Antibody side chains at the surface of a DUF433 protein

The target is a DUF433 domain-containing protein from Cyanophyceae.

Target sequence: MAWSLPQLRDSVLGDRPVITGTRVSVQRVAAWYKMGLNAEAIVERMGNLNLAQVYAALTYYHANRAEIEGYLSN

Starting antibody Fv, with its heavy (H:) and light (L:) chains each numbered sequentially: VH: DVQLVESGGGLVQPGGSRKLSCAASGFPFKYRSMHWVRQAPEKGLEWVAYINKNGSKIYYADTVKGRFTISRDNPKNTLFLQMTSLRSEDTAMYYCARTEVLDAGEVYVMDVWGAGTTVTVSS VL: DIQLTQSPASLAVSLGQRVTISCRASESVDDDNAKGLQWYQQKPGQPPKLLIYAASNLHSGVPARFSGSGSGTDFSLNIHPVEEDDIAMYFCQQFSSTGATFGGGTKLEIK

This is the structural model for those sequences.
């Protein structure tokens, strides 16, 4: 059995973190989270995401808050 | 007002070199990724190069790889394109363009363009 | 990488008519990626100007007579009613992971 976690990648042109296999940015997941949605609600809103992917994005956000908050305010 | 102004064009012999500049004003240049796009006379648009805000990601069109170098000086709000080994096919109007990121960081556009500077490669 | 093929290459229409310009991509640009297809207008002697982003969204200040649609590999720009001010070249554009591509362009004239 291989251990695997959802991966993040650079967006087109390497600009921002995005969930691998999707075009969904960490910034978008963080925006919904900050509006009060829990991970399960975000999964329902975002369609093709699973819960592990949402948690990977939120983990990145919490570990890199200054970066992601910078994107949200710009 | 937001503005991009290209300069440094002109007539150049084949095999020659030229450095283009793009002066940015009216916005915080250091937070914006940038492109060079060119247009040969009576032709369509051809993307040339990209540089992200801190220069850590740089991409080139295959037609210019190894000959052109994109760079930026963020304190001076200036984007550059160093061109070498110029060919007649490089004759074009060169535009710089600012990247805008829309839709929560997921949509990239070129929202502000300069008026362009012409490079003519002629023997 | 992804090639964008526009059609027609040129057309002339009467004022008030509807124009449809097609852009076909060699690979899907919207398996969650429809947001990567843009339309630009370039009037004679001017730089390009953004019209439509993410296939169907009007950029700020663009008149409502412009609209965009499509998904996958097939996209359209529609202009209705056509006005004198719309004489221009029109280009579709997409981003890849390491670059960008423009379509070959469509020249619109008023007859």
């Amino acid at each position: 059995m291989a251990w695997s976690l959802p991966q993040l990648r650079d967006s087109v042109l390497g600009d921002r973190p995005v969930i691998t296999g999707t075009r969904v940015s960490v910034q978008r997941v963080a925006a919904w989270y900050k509006m009060g949605l829990n991970a399960e609600a975000i999964v329902e809103r975002m369609g093709n995401l699973n819960l592990a992917q949402v948690y990977a994005a939120l983990t990145y956000y919490h570990a890199n808050r200054a970066e992601i908050e910078g994107y949200l305010s710009n | 007002d937001v503005q991009l102004v290209e300069s440094g064009g002109g007539l150049v012999q084949p095999g020659g070199s030229r450095k283009l500049s793009c002066a940015a004003s009216g916005f915080p240049f250091k937070y914006r990724s940038m492109h060079w796009v060119r247009q040969a006379p009576e032709k369509g648009l051809e993307w040339v190069a990209y540089i992200n805000k801190n220069g850590s990601k740089i991409y080139y069109a295959d037609t210019v790889k190894g000959r052109f170098t994109i760079s930026r000086d963020n304190p001076k709000n200036t984007l550059f394109l160093q061109m070498t080994s110029l060919r007649s096919e490089d004759t074009a109007m060169y535009y710089c363009a600012r990247t805008e990121v829309l839709d929560a960081g997921e949509v990239y556009v070129m929202d502000v363009w300069g008026a362009g500077t012409t490079v003519t490669v002629s023997s | 990488d992804i090639q964008l093929t526009q059609s027609p290459a040129s057309l002339a229409v009467s004022l008030g008519q509807r124009v449809t310009i097609s852009c076909r991509a060699s690979e899907s640009v919207d398996d969650d990626n429809a947001k990567g297809l843009q339309w630009y207008q370039q009037k004679p002697g001017q730089p390009p100007k953004l019209l439509i982003y993410a296939a169907s969204n009007l950029h700020s200040g663009v008149p409502a007579r412009f609209s965009g649609s499509g998904s996958g590999t097939d996209f359209s720009l529609n202009i209705h009613p056509v006005e004198e001010d719309d004489i221009a070249m029109y280009f579709c554009q997409q981003f890849s992971s390491t670059g960008a591509t423009f379509g070959g362009g469509t020249k619109l004239e008023i007859k």

All structures and effects on binding described here are computed rather than measured.

The first design, H:p.Ser33Gly/L:p.Asp32Leu/L:p.Ala34Val, is predicted to be about neutral. It removes a hydroxyl from CDR-H1 and makes CDR-L1 more hydrophobic. Neither it nor the starting antibody can be placed reliably on the target, so there are no contacts to compare. The start remains the parent, meaning the best design so far, on which new swaps are made.

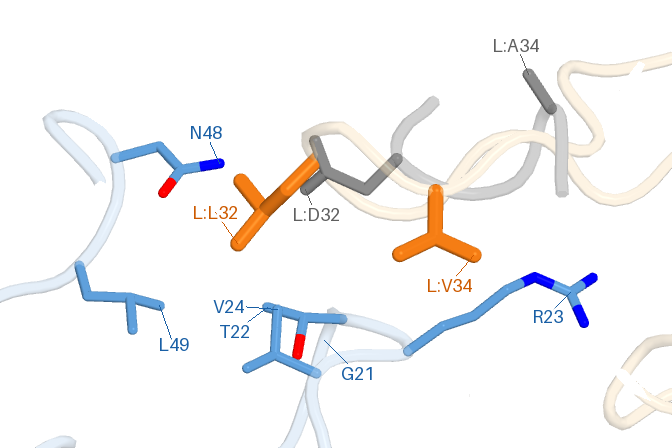
L:p.Asp32Leu/L:p.Ala34Val is shown with old side chains in gray, new ones in orange, and target residues, including Thr22 and Arg23, in blue. These views use one predicted model apiece and draw its polar contacts as dashes; some don't hold up in repeat predictions, and the text doesn't count them.

With H:p.Val101Leu/H:p.Tyr108Leu, the modelled interface improves greatly. Both swaps lie in CDR-H3, and the antibody now takes up a defined position: H:Leu101 rests against target Arg16, and H:Leu108 against target Val12, Leu13 and Asp15. Leucine plausibly suits both the hydrocarbon stretch of the arginine and the hydrophobic part of this target loop, although the two contributions cannot be separated. This design becomes the parent.

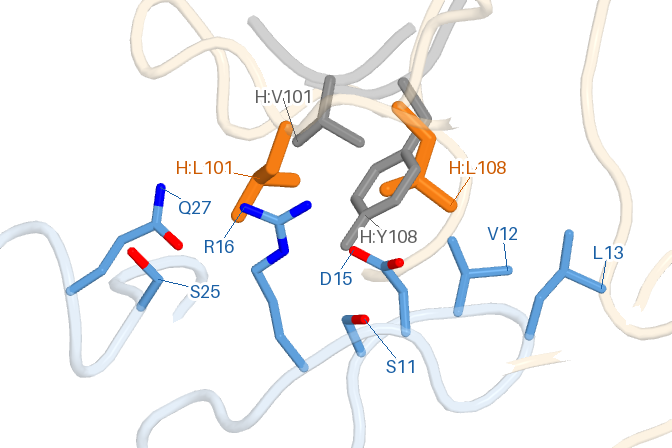
H:p.Val101Leu/H:p.Tyr108Leu appears with target residues including Val12, Leu13, Asp15 and Arg16.

H:p.Thr99Leu/L:p.Gly36Asp/L:p.Phe95Leu is predicted to diminish binding sharply. In the parent, H:Thr99 in CDR-H3 grazes target Asp15 and Arg16, L:Phe95 in CDR-L3 lies against target Leu13, and L:Gly36 in CDR-L1 makes no lasting contact. The new design has no dependable placement. A leucine beside two charged residues may be a poor match, but any of the swaps could be responsible, and none is kept.

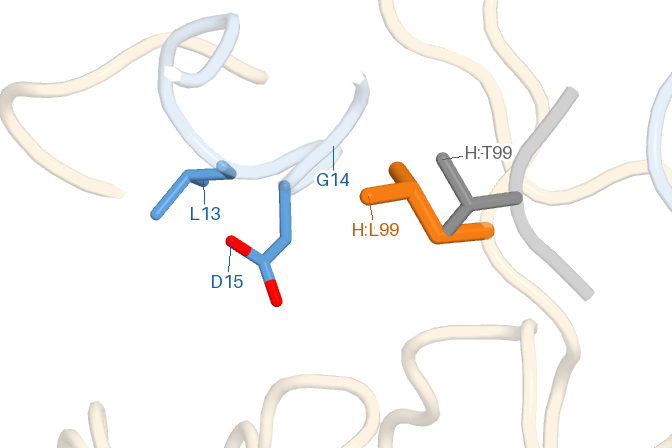
H:p.Thr99Leu is drawn with target Leu13, Gly14 and Asp15.

The modelled interaction gets much weaker with H:p.Leu101Asp/H:p.Glu106Asp. In the parent's CDR-H3, H:Leu101 covers target Arg16, while H:Glu106 leans on target Arg23 and forms a salt bridge with target Arg28. Aspartates might seem natural partners for these arginines, yet no clear binding mode survives. They may be too short to supply the same packing and reach. The parent stays.

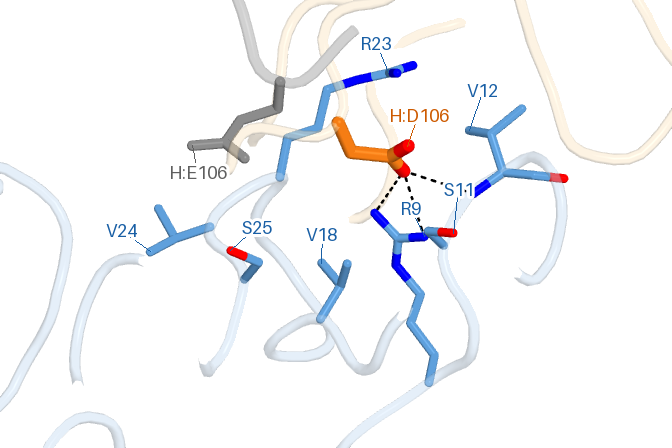
H:p.Glu106Asp is shown among target residues including Arg9, Ser11, Val18 and Arg23.

H:p.Phe27Glu/H:p.Gly105Pro/L:p.Ser96Thr is predicted to be strongly deleterious. Before the swaps, H:Phe27 in CDR-H1 brushes target Asn74, L:Ser96 in CDR-L3 brushes target Val12 and Leu13, and H:Gly105 in CDR-H3 makes a backbone hydrogen bond to target Arg23. Afterwards, the antibody's position is uncertain. Proline restricts the backbone and could distort CDR-H3, though its effect is not isolated here. The design is dropped.

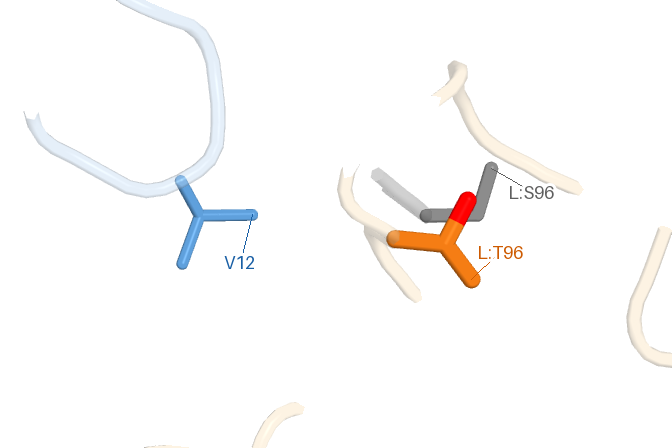
L:p.Ser96Thr appears with target Val12.

Under L:p.Lys35Trp/L:p.Ser97Ile, the modelled interface deteriorates severely. L:Lys35 in CDR-L1 has no consistent target partner in the parent, and L:Ser97 in CDR-L3 only skims target Val12 and Leu13. With larger, hydrophobic side chains at both sites, no convincing complex emerges. The sparse original contacts do not explain why, and the parent is retained.

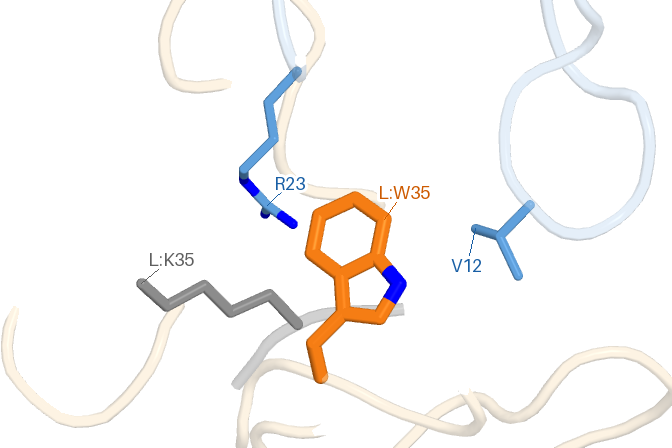
L:p.Lys35Trp is shown with target Val12 and Arg23, with the variant overlaid on the parent's pose.

The single swap H:p.Thr99Asn is predicted to diminish binding greatly. It replaces a threonine in marginal contact with target Asp15 and Arg16, and leaves the antibody without a reliable placement. Asparagine is still polar but lacks threonine's beta branch, which may matter to the shape of CDR-H3 in this parent. The design is set aside.

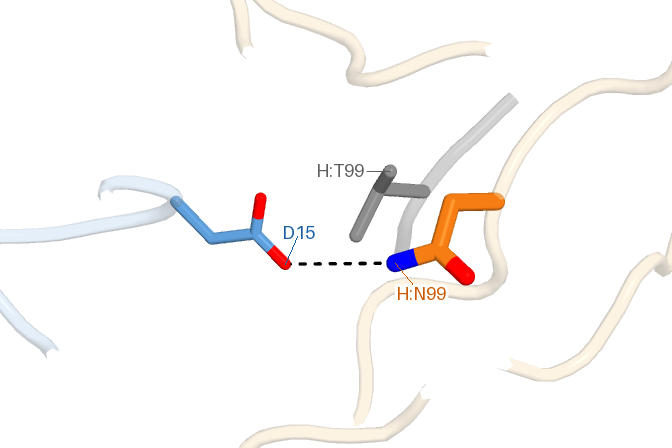
H:p.Thr99Asn is drawn with target Asp15.

The single swap L:p.Ala34Val is predicted to boost binding. Alanine at this CDR-L1 position makes no sustained contact, whereas valine reaches target Arg23, probably because its extra methyl groups span a small gap. Elsewhere, H:Glu106 gains a salt bridge with target Arg9, packing against target Ser11 and a hydrogen bond to the backbone of target Val12. A small light-chain change thus seems to help seat CDR-H3. This design is the new parent.

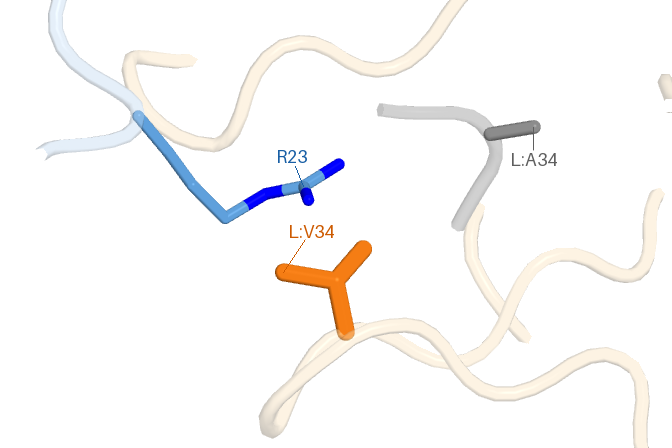
L:p.Ala34Val is shown with target Arg23, with the old binder overlaid on the new pose.

With H:p.Pro28Arg/L:p.Asp32Phe, the modelled interaction gets far weaker. H:Pro28 in CDR-H1 sits against target Gly70 and Ser73, whereas arginine only grazes these and Glu69. L:Phe32 turns a faint contact with target Arg23 into packing across Gly21, Thr22 and Arg23. H:Tyr31 also gains a hydrogen bond to the backbone of target Ala66, and H:Lys53 packs against target Tyr71. Losing the proline's fit or the aspartate's charge may outweigh these gains. Neither swap is kept.

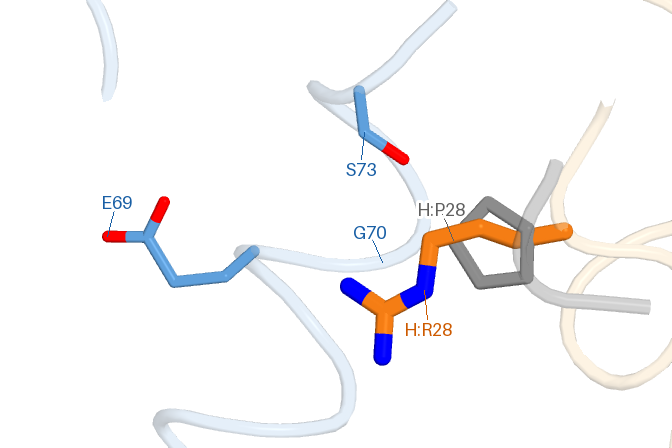
H:p.Pro28Arg appears with target Glu69, Gly70 and Ser73.

H:p.Gly105Tyr/L:p.Ser96Trp is predicted to be highly deleterious. Large rings replace the glycine whose backbone bonds to target Arg23 and the serine at the edge of target Val12 and Leu13, and the complex becomes ill defined. Both positions may have little spare room, which would also fit the proline and threonine design, but they again change together. The parent stands.

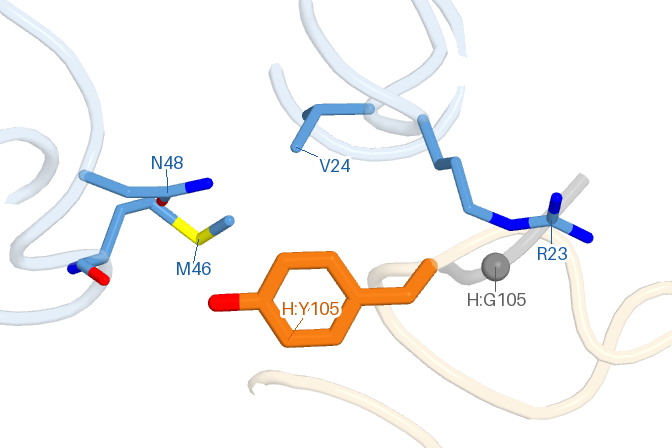
H:p.Gly105Tyr is drawn with target Arg23, Val24, Met46 and Asn48.

The modelled interface deteriorates sharply with L:p.Asp32Leu alone. Aspartate lightly touches target Arg23, and leucine makes similarly glancing contact with Thr22 and Arg23. Although H:Tyr50 gains a hydrogen bond to target Asp15, H:Glu106 loses its packing against target Ser11 and Val18 and its hydrogen bond to the backbone of target Val12. In this parent, the cost may therefore lie in unsettling CDR-H3. The design is not adopted.

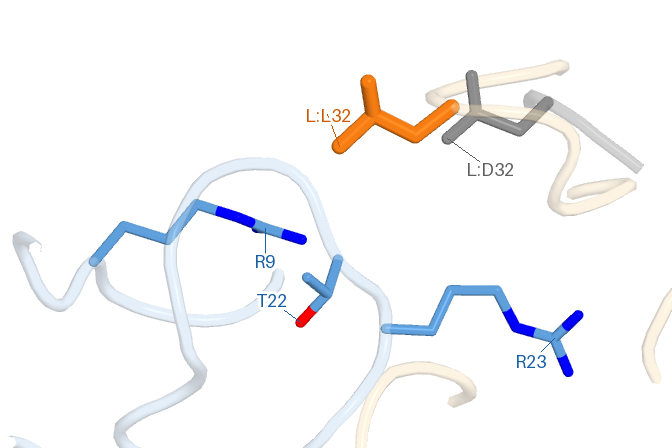
L:p.Asp32Leu is shown with target Arg9, Thr22 and Arg23.

H:p.Asn52Asp/L:p.Val34Ile is predicted to diminish binding by a wide margin. H:Asn52 in CDR-H2 hydrogen-bonds to the backbone of target Gly14, while aspartate holds no stable contact, perhaps because it lacks the amide donor and brings negative charge toward target Asp15. Isoleucine meets target Arg23 as valine does, though its added bulk could also matter. New contacts from H:Val2, H:Tyr50 and H:Lys53 to target Asn74, Asp15 and Tyr71, respectively, do not compensate, and the parent stays.

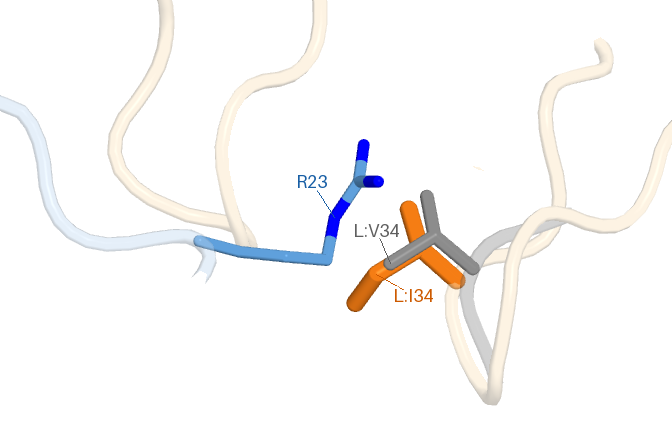
L:p.Val34Ile appears with target Arg23.

With H:p.Thr99Asn/L:p.Asp32Leu/L:p.Phe95Leu, the modelled interaction gets stronger. H:Asn99 hydrogen-bonds to target Asp15, which threonine only grazes. L:Leu32 gives up the faint contact with target Arg23, and L:Leu95 preserves the packing against target Leu13, now joined by H:Lys57. H:Gly105 and H:Glu106 lose their backbone hydrogen bonds to target Arg23. Two of these swaps are predicted to be strongly deleterious alone, the asparagine in an earlier parent, so context matters. The smaller L:Leu95 may let the loops settle differently, but no design isolates it. All three swaps pass into the new parent.

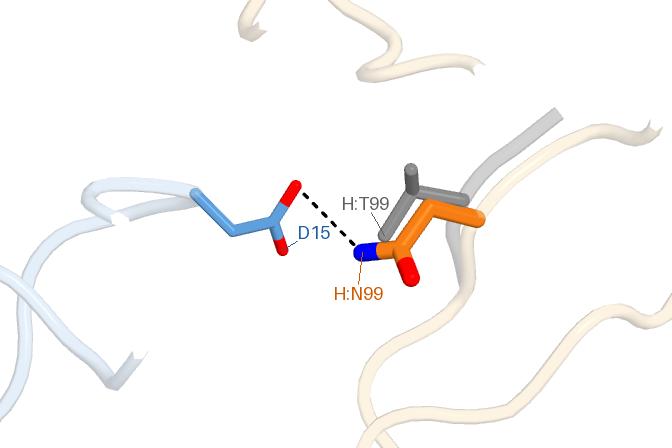
H:p.Thr99Asn is shown with target Asp15.

L:p.Gly36Asp is predicted to be severely deleterious. Where glycine has no regular partner, aspartate forms a salt bridge with target Arg23. The backbone bonds from H:Gly105 and H:Glu106 to that arginine return, and H:Lys53 packs against target Tyr71. However, H:Pro28 loses its packing against target Gly70 and Ser73, as does H:Lys57 against target Leu13. The new attraction may shift the antibody at the expense of these contacts. The glycine is retained.

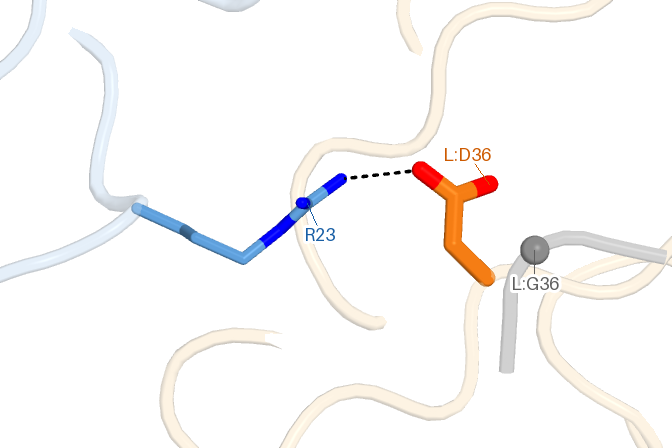
L:p.Gly36Asp is drawn with target Arg23.

Under H:p.Ala104Glu/H:p.Val107Thr/L:p.Gly36Asp, the modelled interface deteriorates greatly. In CDR-H3, neither H:Ala104 nor its glutamate replacement engages the target steadily, and H:Thr107 adds only a light touch on target Arg23 that valine lacks. L:Asp36 again pairs with that arginine, with the same gains and losses elsewhere, suggesting that the heavy-chain swaps do little to offset it. The parent is unchanged.

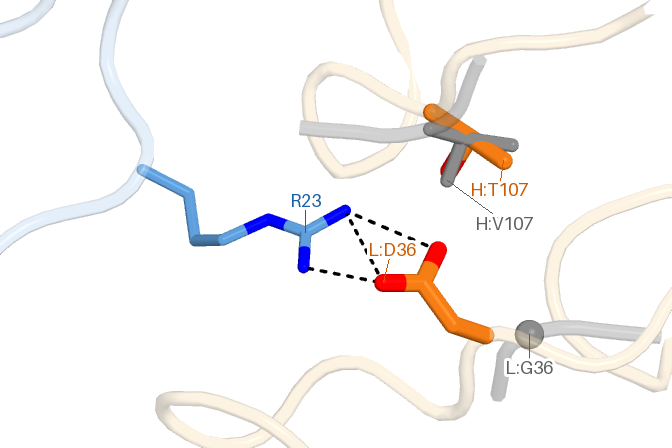
H:p.Val107Thr/L:p.Gly36Asp appears with target Arg23.

The best design overall is H:p.Thr99Asn/H:p.Val101Leu/H:p.Tyr108Leu/L:p.Asp32Leu/L:p.Ala34Val/L:p.Phe95Leu. Its interface is modelled with confidence, and it is predicted to bind far better than the start.

Its sequence is: VH: DVQLVESGGGLVQPGGSRKLSCAASGFPFKYRSMHWVRQAPEKGLEWVAYINKNGSKIYYADTVKGRFTISRDNPKNTLFLQMTSLRSEDTAMYYCARNELLDAGEVLVMDVWGAGTTVTVSS VL: DIQLTQSPASLAVSLGQRVTISCRASESVDDLNVKGLQWYQQKPGQPPKLLIYAASNLHSGVPARFSGSGSGTDFSLNIHPVEEDDIAMYFCQQLSSTGATFGGGTKLEIK

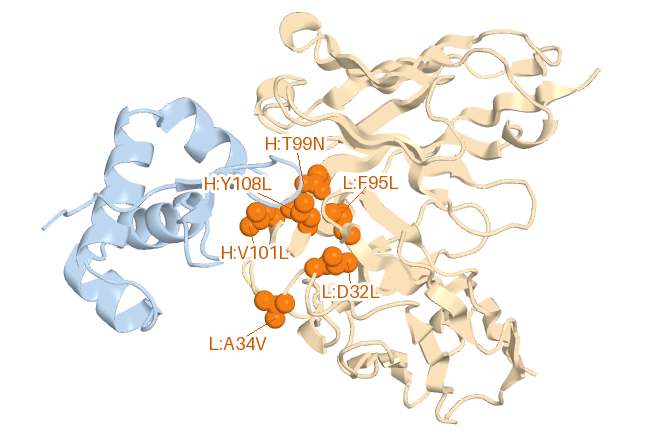
The whole final complex shows the target in pale blue, the binder in pale orange, and side chains that differ from the start as orange spheres.

Against this target, the predictions favor hydrophobic cover for the loop around Leu13, bordered by hydrogen bonds. H:Leu108, L:Leu95, H:Tyr50, H:Lys57 and H:Tyr59 pack against that leucine, while H:Asn52 bonds to the backbone of target Gly14, and H:Ser33 and H:Asn99 bond to target Asp15. H:Asn99 and L:Leu32 have support only as a set with L:Leu95.

For the target's arginines, the predictions favor aliphatic packing together with long acidic side chains. H:Leu101 and H:Glu100 meet target Arg16, L:Val34 lies against target Arg23, and H:Glu106 bridges target Arg9 and Arg23. The target's C-terminal helix and tail are met by the rings of H:Pro28 and H:Tyr31, with H:Lys53 pairing with target Glu67.

The predictions disfavor aspartates in place of H:Leu101 and H:Glu106, extra bulk at H:Gly105 and L:Ser96, and replacement of H:Pro28 or H:Asn52, although each warning rests on combined swaps. They also favor keeping L:Gly36, where a new salt bridge comes with lost packing elsewhere and much weaker modelled binding.